A tryptophan stands out at this site on the target, an acyl-CoA thioesterase domain-containing protein from Rhodococcus. It sits on a strand, near a second tryptophan, and the site continues across a helix and several loops. The binder is a 94-residue miniprotein.

The target sequence is: MATPPEFDVWIRLLTDLDFTAQERAAVLLDALPPGLFATLTMPVAIPTIEFTAHFTPEHLTADPRTLSPWYRLRHGTAWATDTLCVDESELFDSTGRLAARARQLRRILS

The starting design is: HRKVEFTIEMPPANEDPEDPSVPKTQLRVRVEEIDGEPYVVIERKDPDGNVSEVFRAKVEAILNGDRPDIEELNRATGFSGSMIAYLIRRFYLQ

In silico complex, binder last:
Amino acid sequence: MATPPEFDVWIRLLTDLDFTAQERAAVLLDALPPGLFATLTMPVAIPTIEFTAHFTPEHLTADPRTLSPWYRLRHGTAWATDTLCVDESELFDSTGRLAARARQLRRILS
Amino acid sequence: HRKVEFTIEMPPANEDPEDPSVPKTQLRVRVEEIDGEPYVVIERKDPDGNVSEVFRAKVEAILNGDRPDIEELNRATGFSGSMIAYLIRRFYLQ
Repeated sequence: MATPPEFDVWIRLLTDLDFTAQERAAVLLDALPPGLFATLTMPVAIPTIEFTAHFTPEHLTADPRTLSPWYRLRHGTAWATDTLCVDESELFDSTGRLAARARQLRRILS
Repeated sequence: HRKVEFTIEMPPANEDPEDPSVPKTQLRVRVEEIDGEPYVVIERKDPDGNVSEVFRAKVEAILNGDRPDIEELNRATGFSGSMIAYLIRRFYLQ
């Protein structure tokens, strides 16, 4: 069985800087290493070229203090070449509803 | 300058995140002055409770996008340099 290039984790901010709901979600979406790292035996630099996130209306406007701090993050590499990859992420709130999605284009440095 | 510090917690895969007996990885990000100059410092607390520093760079290097520092940030953590730079501008440089 091949190990998929993905992570599926619970995640939260224990402490923050009075982040907006958008900032909280964005930080969590960016917190995990590239999905490809799930398949690698050595660390490789895979820096982000572009990061795009889209938030549900709740995470655009809500006071984050009214929201559960727990999220479920699904994060993985959607495709890769020798020099580029695209990671996709879905962030779900504690009730299983989508909070945000992100897509990252990364360069693979070898 | 304002204090910048936040902590992210990640329970192990396939564990109940609400179980207080489950050890969890924490990732603590902060700006700290070292010898009069501000640094981004990132520490990891592993499930065993051991704390180690996994990344350190001058704030200026992160804001400028200096390539060696951004590459090391990416190896040590998942954070993009642009995310950390945003948080520095948003909360530290106000």

All structures here are models, and whether a substitution strengthens, weakens or maintains binding is decided by computation, not measurement. Each variant is compared with the parent, the best design up to that point.

What happens when Glu5Pro puts a proline in the binder's first strand? The variant is strongly disfavored by the calculation. Glu5 only grazes target Leu17, while Pro5 rests on target Thr15 and hydrogen-bonds to it through the backbone. Those contacts do not explain the loss, though proline's rigid ring and missing amide hydrogen may suit the strand poorly.

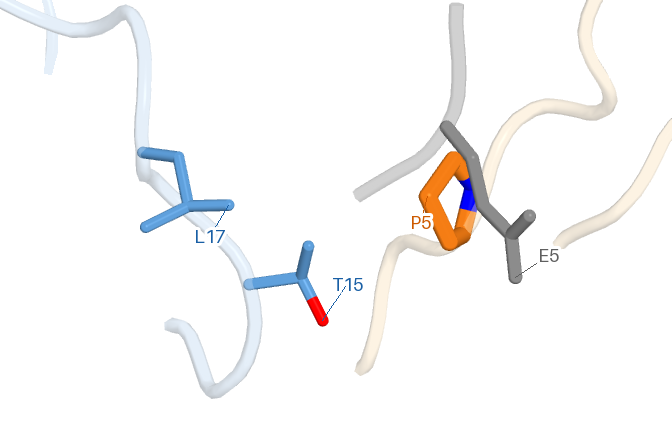
Glu5Pro near target Thr15 and Leu17, with the old side chain in gray, the new one in orange and target residues in blue. In every panel, a dashed line is a polar contact in that particular model; the text counts only contacts that most of the models share.

How do two loop substitutions, Glu18Val and Phe79Trp, fare together? They underperform badly in silico, and the binder cannot be placed reliably. In the parent, Glu18 hydrogen-bonds to target Trp70, and Phe79 lies against target Asp30 and Ala31. Valine's side chain cannot make that bond and tryptophan needs more room, so either could be responsible.

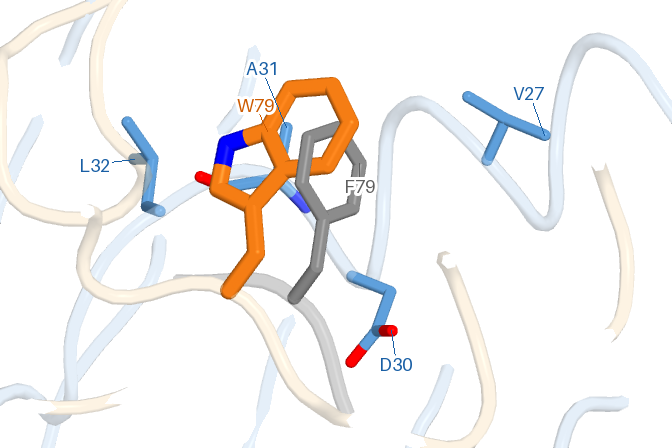
Phe79Trp, overlaid on the parent's pose, beside target Val27, Asp30, Ala31 and Leu32.

What does reversing a charge with Glu5Lys do? The calculation disfavors it heavily and yields no dependable complex. Glu5 has only its faint touch on target Leu17, so the contacts offer no reason for so large an effect.

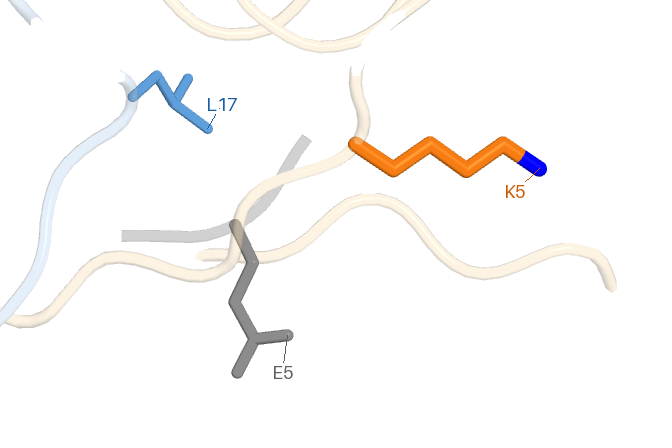
Glu5Lys, overlaid on the parent's pose, near target Leu17.

How does the binder's third helix respond to Leu87Asn? The variant performs about as well as the parent in silico and is not adopted. Leu87 touches target Phe19 and Val27, whereas polar Asn87 reaches only Phe19. Binder Thr7 and Ile8 also give up some packing, so these hydrophobic contacts appear to have some slack.

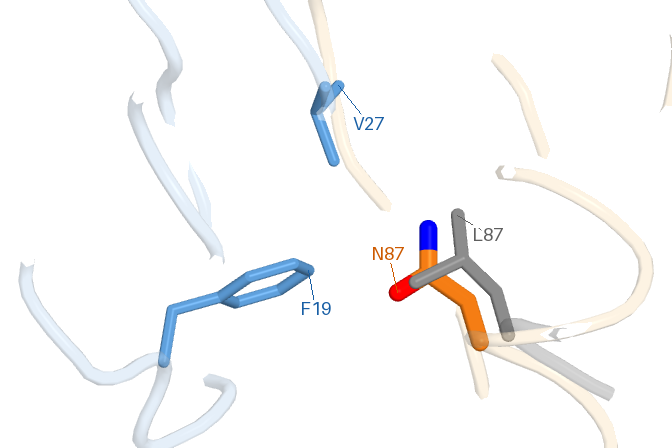
Leu87Asn beside target Phe19 and Val27.

And what of Phe91Thr, one turn along that helix? This variant underperforms in silico. The phenylalanine ring covers target Leu17 and Phe19, but the short threonine hardly reaches Leu17, and binder Phe6 loses Phe19 as well. The likely cost is leaving a hydrophobic patch uncovered.

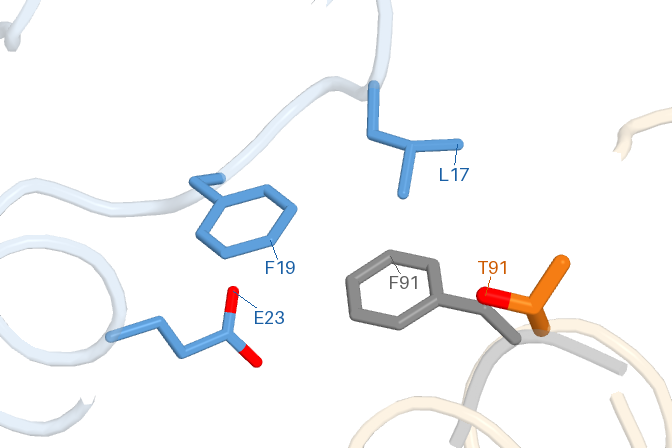
Phe91Thr near target Leu17, Phe19 and Glu23.

What comes of Ser80Asp, in the loop before that helix? It is favored by the calculation and becomes the parent. Both residues pack against target Thr48 and make a backbone hydrogen bond to target Asp30. Aspartate, however, gives up serine's other bond to Asp30 and brings two negative charges close together, so these contacts do not account for the gain.

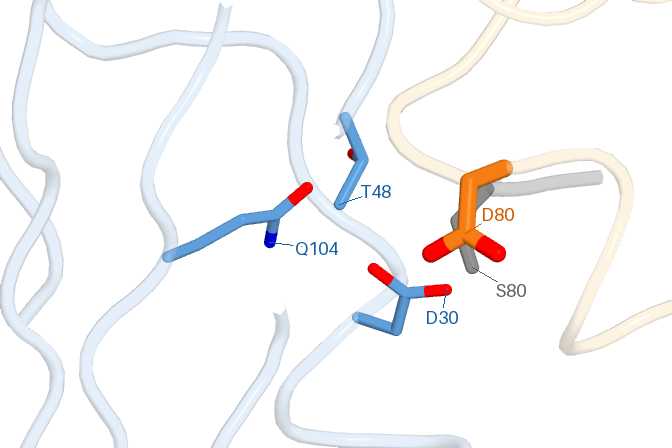
Ser80Asp among target Asp30, Thr48 and Gln104.

What about its neighbor, with Gly81Gln in the third helix? The variant outperforms the parent in silico and is carried forward. Neither residue keeps a steady hold on the target, but binder Arg75 now meets target Ala45. Glutamine suits helices better than glycine does, so the benefit may come from a steadier binder.

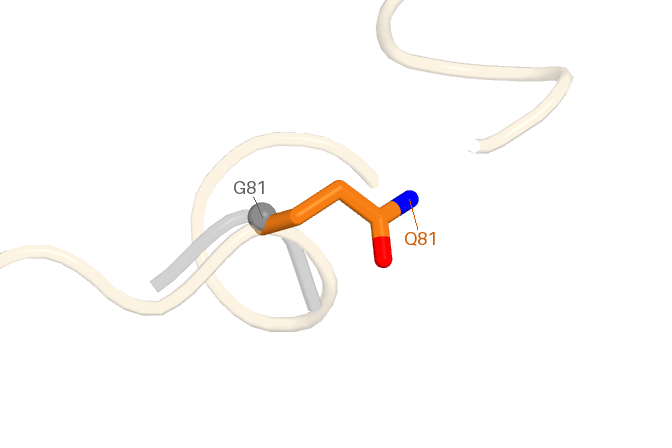
Gly81Gln, with no target residue near enough to be drawn.

How does Ala13Pro play out in the loop after the first strand? The calculation finds little difference, and the parent stays. Ala13 touches target Asp8 and makes a backbone hydrogen bond to target Trp10, and proline keeps neither. Gains elsewhere may compensate, including binder Lys24 against target Trp70 and a bond from binder Asn74 to the backbone of target Ile46.

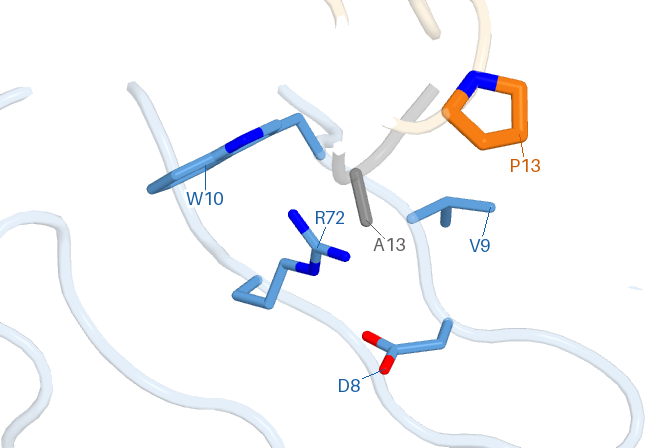
Ala13Pro beside target Asp8, Val9, Trp10 and Arg72.

What follows from combining Glu9Asp in the strand with Glu18Trp in the loop? The pair is sharply disfavored by the calculation, with no trustworthy pose. Glu9 pairs its backbone with target Arg12, forms a salt bridge to it and lies against target Leu14, while Glu18 bonds to target Trp70. Aspartate may be too short or tryptophan too bulky, and this variant cannot say which.

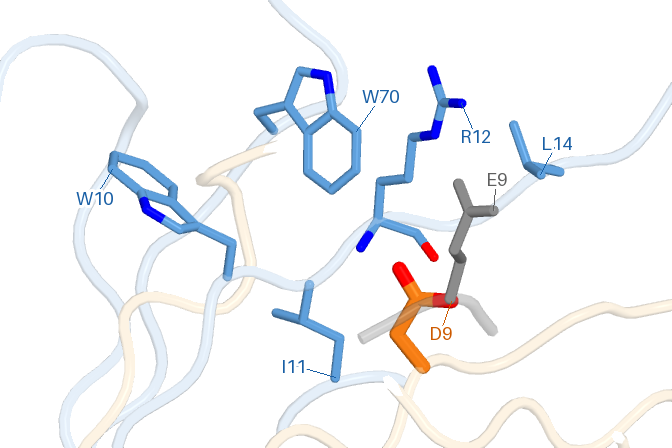
Glu9Asp, overlaid on the parent's pose, near target Trp10, Arg12, Leu14 and Trp70.

Where does Pro17Ile, in the same loop, leave the design? It underperforms by a wide margin in silico, and no convincing complex emerges. Pro17 nestles against target Trp10 and Trp70. Proline rings often stack well on aromatic faces and also stiffen a loop, and isoleucine, though hydrophobic, probably replaces neither role.

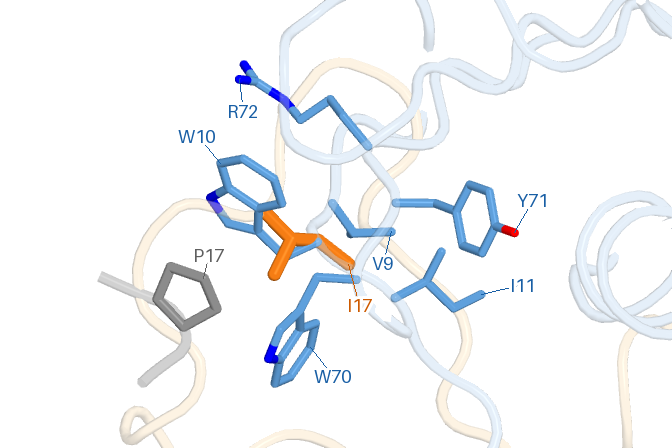
Pro17Ile, overlaid on the parent's pose, near target Trp10 and Trp70.

What if Pro11Val removes a proline from the strand while Ser82Pro adds one to the third helix? The calculation favors the pair, and both pass into the parent. Val11 keeps the packing and backbone pairing with target Trp10 but lets go of Trp70, which binder Lys24 now touches. Binder Ala13 gains a backbone bond with target Asp8, extending the pairing. Position 82 has no steady target contact either way, and this variant alone cannot divide the credit.

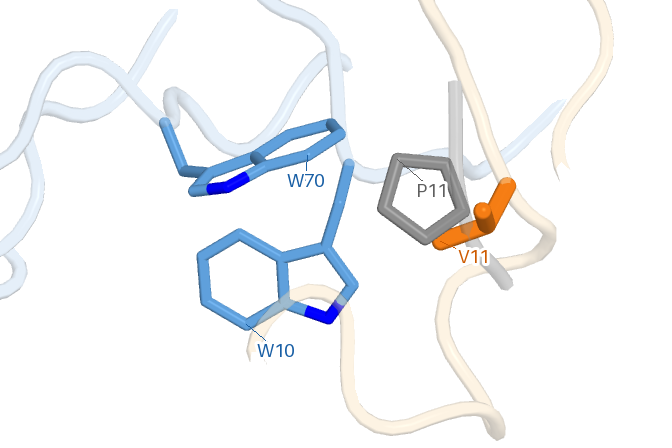
Pro11Val beside target Trp10 and Trp70.

What is the effect of trimming two side chains with Ala13Gly and Phe91Ala? The variant is disfavored by the calculation. Gly13 retains its backbone bonds but no longer packs against target Asp8, Val9 and Arg72. Ala91 merely brushes target Leu17, where phenylalanine also covers Asp18 and Phe19. The binder shifts and its Asn74 loses target Ile46. The result echoes Phe91Thr, though the glycine may contribute.

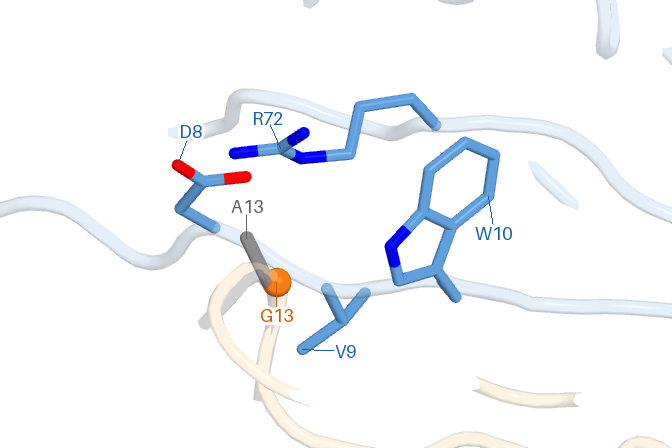
Ala13Gly beside target Asp8, Val9, Trp10 and Arg72.

How do Lys3Arg and Glu5Phe, near the binder's amino terminus, compare with the parent? Together they underperform in silico. Arg3 loses lysine's light touch on target Leu17, while Phe5 settles onto that leucine and keeps the backbone bond to target Thr15. However, binder Phe6 loses target Thr15 and Phe19, and binder Ile8 loses target Leu28, so the new contact may come at its neighbors' expense.

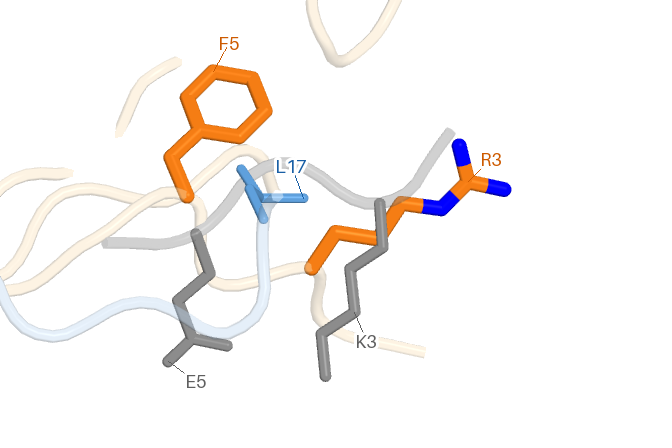
Lys3Arg and Glu5Phe near target Leu17.

What happens when Glu43Arg, in the binder's third strand, accompanies the reversal Asp80Ser? The calculation rates the variant about level with the parent, which is retained. Position 43 has no lasting target contact with either residue. Ser80 recovers its bond to target Asp30 and removes the like-charge pairing, but loses aspartate's hydrogen bond to target Thr48. Aspartate may therefore be dispensable here, unless Arg43 masks a cost.

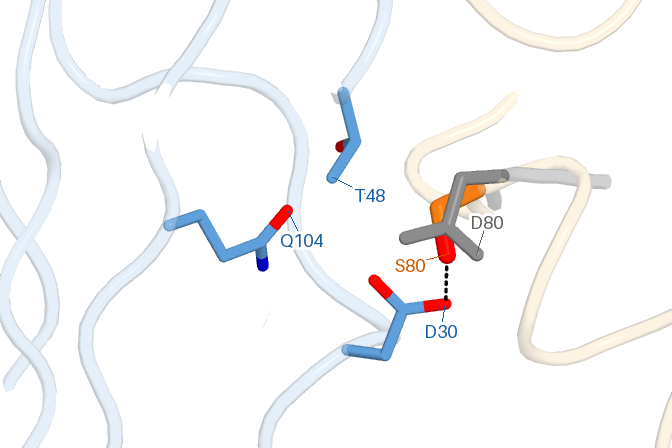
Asp80Ser among target Asp30, Thr48 and Gln104.

What does Phe91Asp do at the end of the third helix? It underperforms the parent in silico. Aspartate just skims target Leu17 and abandons Asp18 and Phe19, and a new contact between binder Arg90 and Phe19 does not make up for it. As with threonine and alanine, a small side chain seems unable to cover this patch.

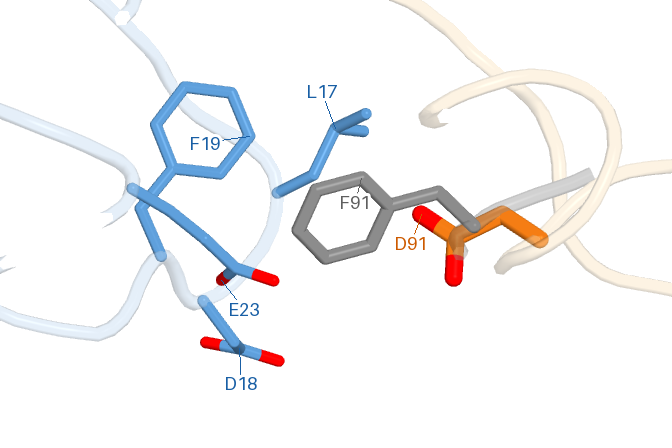
Phe91Asp near target Leu17, Asp18, Phe19 and Glu23.

How do the strand substitutions Glu5Gln and Met10Ile turn out? They are strongly disfavored by the calculation, which cannot settle on a pose. In the parent, Glu5 makes a backbone bond to target Thr15, and Met10 lies among target Val9, Ile11 and Leu32. Branched isoleucine may fit there less well than flexible methionine, but position 5 has already proved sensitive, so the blame stays open.

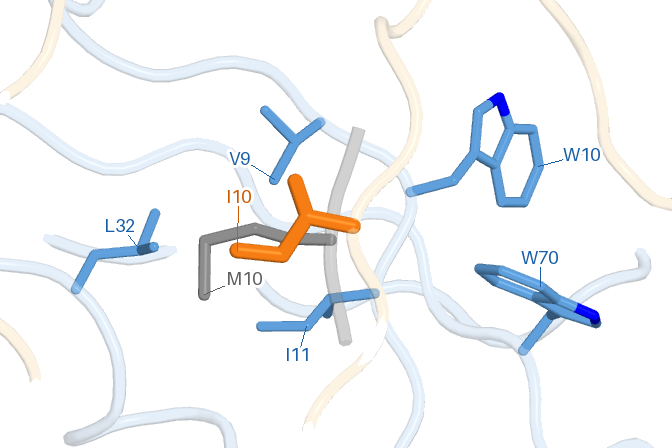
Met10Ile, overlaid on the parent's pose, near target Val9, Ile11 and Leu32.

What does Val11Pro do on its own, with Pro82 left in place? The calculation disfavors it. Proline regains target Trp70 but loses the backbone bond with target Trp10. Binder Ala13 also loses its pairing with target Asp8, and binder Met10 slips off target Leu32. This isolates a benefit of valine, probably because its amide hydrogen and preference for strands support the pairing.

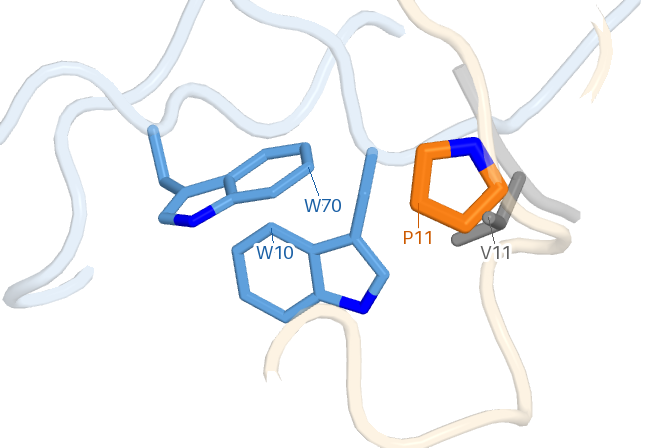
Val11Pro beside target Trp10 and Trp70.

How does the loop before the third helix take Phe79Met? The variant outperforms in silico and becomes the parent. Met79 gives up target Ala31, stays against Asp30 and adds a backbone-to-backbone hydrogen bond with it. Binder Glu71 gains target Val44, and binder Arg75 reaches target Phe37 and the backbone of Met42, although binder Met83 loses target Val27. A slimmer, more flexible side chain may let this region seat more closely.

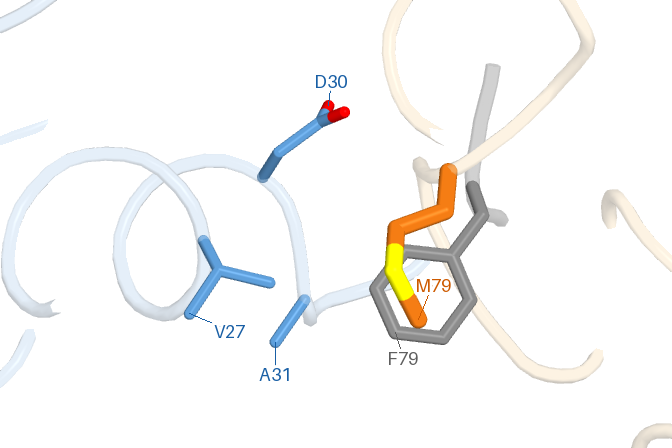
Phe79Met beside target Val27, Asp30 and Ala31.

What does Glu5Ile bring to the first strand? It underperforms severely in silico. Ile5 keeps the backbone bond to target Thr15 and adds packing on Leu17. Meanwhile binder Arg2 loses its salt bridge to target Asp18, and binder Phe6 and Met10 each lose a contact. Every variant replacing Glu5 fares worse, and the contacts reveal no single cause.

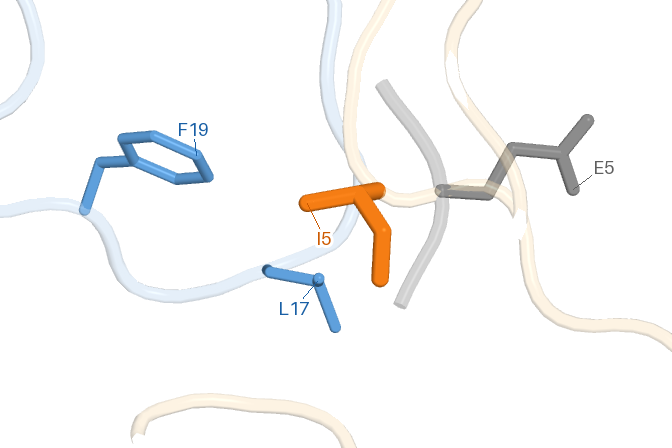
Glu5Ile near target Leu17 and Phe19.

The best design overall carries Pro11Val, Phe79Met, Ser80Asp, Gly81Gln and Ser82Pro. It far outperforms the start in silico, with a confidently predicted interface.

Its sequence is: HRKVEFTIEMVPANEDPEDPSVPKTQLRVRVEEIDGEPYVVIERKDPDGNVSEVFRAKVEAILNGDRPDIEELNRATGMDQPMIAYLIRRFYLQ

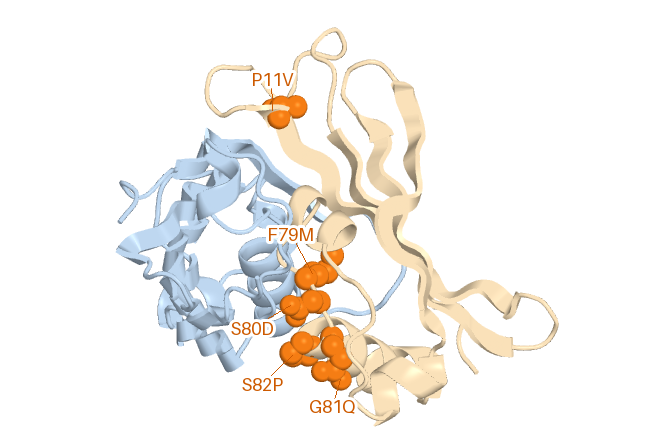
The final complex, with the target in pale blue, the binder in pale orange and side chains that differ from the start as orange spheres.

Against this target, the predictions favor a binder strand whose backbone pairs with target Asp8, Trp10, Arg12 and Leu14, through binder Ala13, Val11, Glu9 and Thr7. Valine is preferred to proline at position 11. In the model, binder Phe6, Ile8 and Met10 supply hydrophobic packing and Glu9 forms a salt bridge with target Arg12, though none is tested alone. Binder Pro17 is best left against the target's two tryptophans, and binder Glu5 is best kept despite its sparse contacts.

Along the third helix, the predictions favor the large hydrophobic Phe91 over target Leu17 and Phe19, while position 87 tolerates asparagine. Binder Tyr86 and Arg90 offer polar partners to target Glu23. They also favor flexible methionine at binder position 79, beside target Asp30, and glutamine over glycine at 81. Position 80 appears to accept serine or aspartate, the latter bonding to target Thr48 and Arg106 in the final model. The changes to avoid, by these calculations, are small side chains at 91, proline at 5 or 11, isoleucine at 17, and replacing Glu5 even when that adds hydrophobic contact.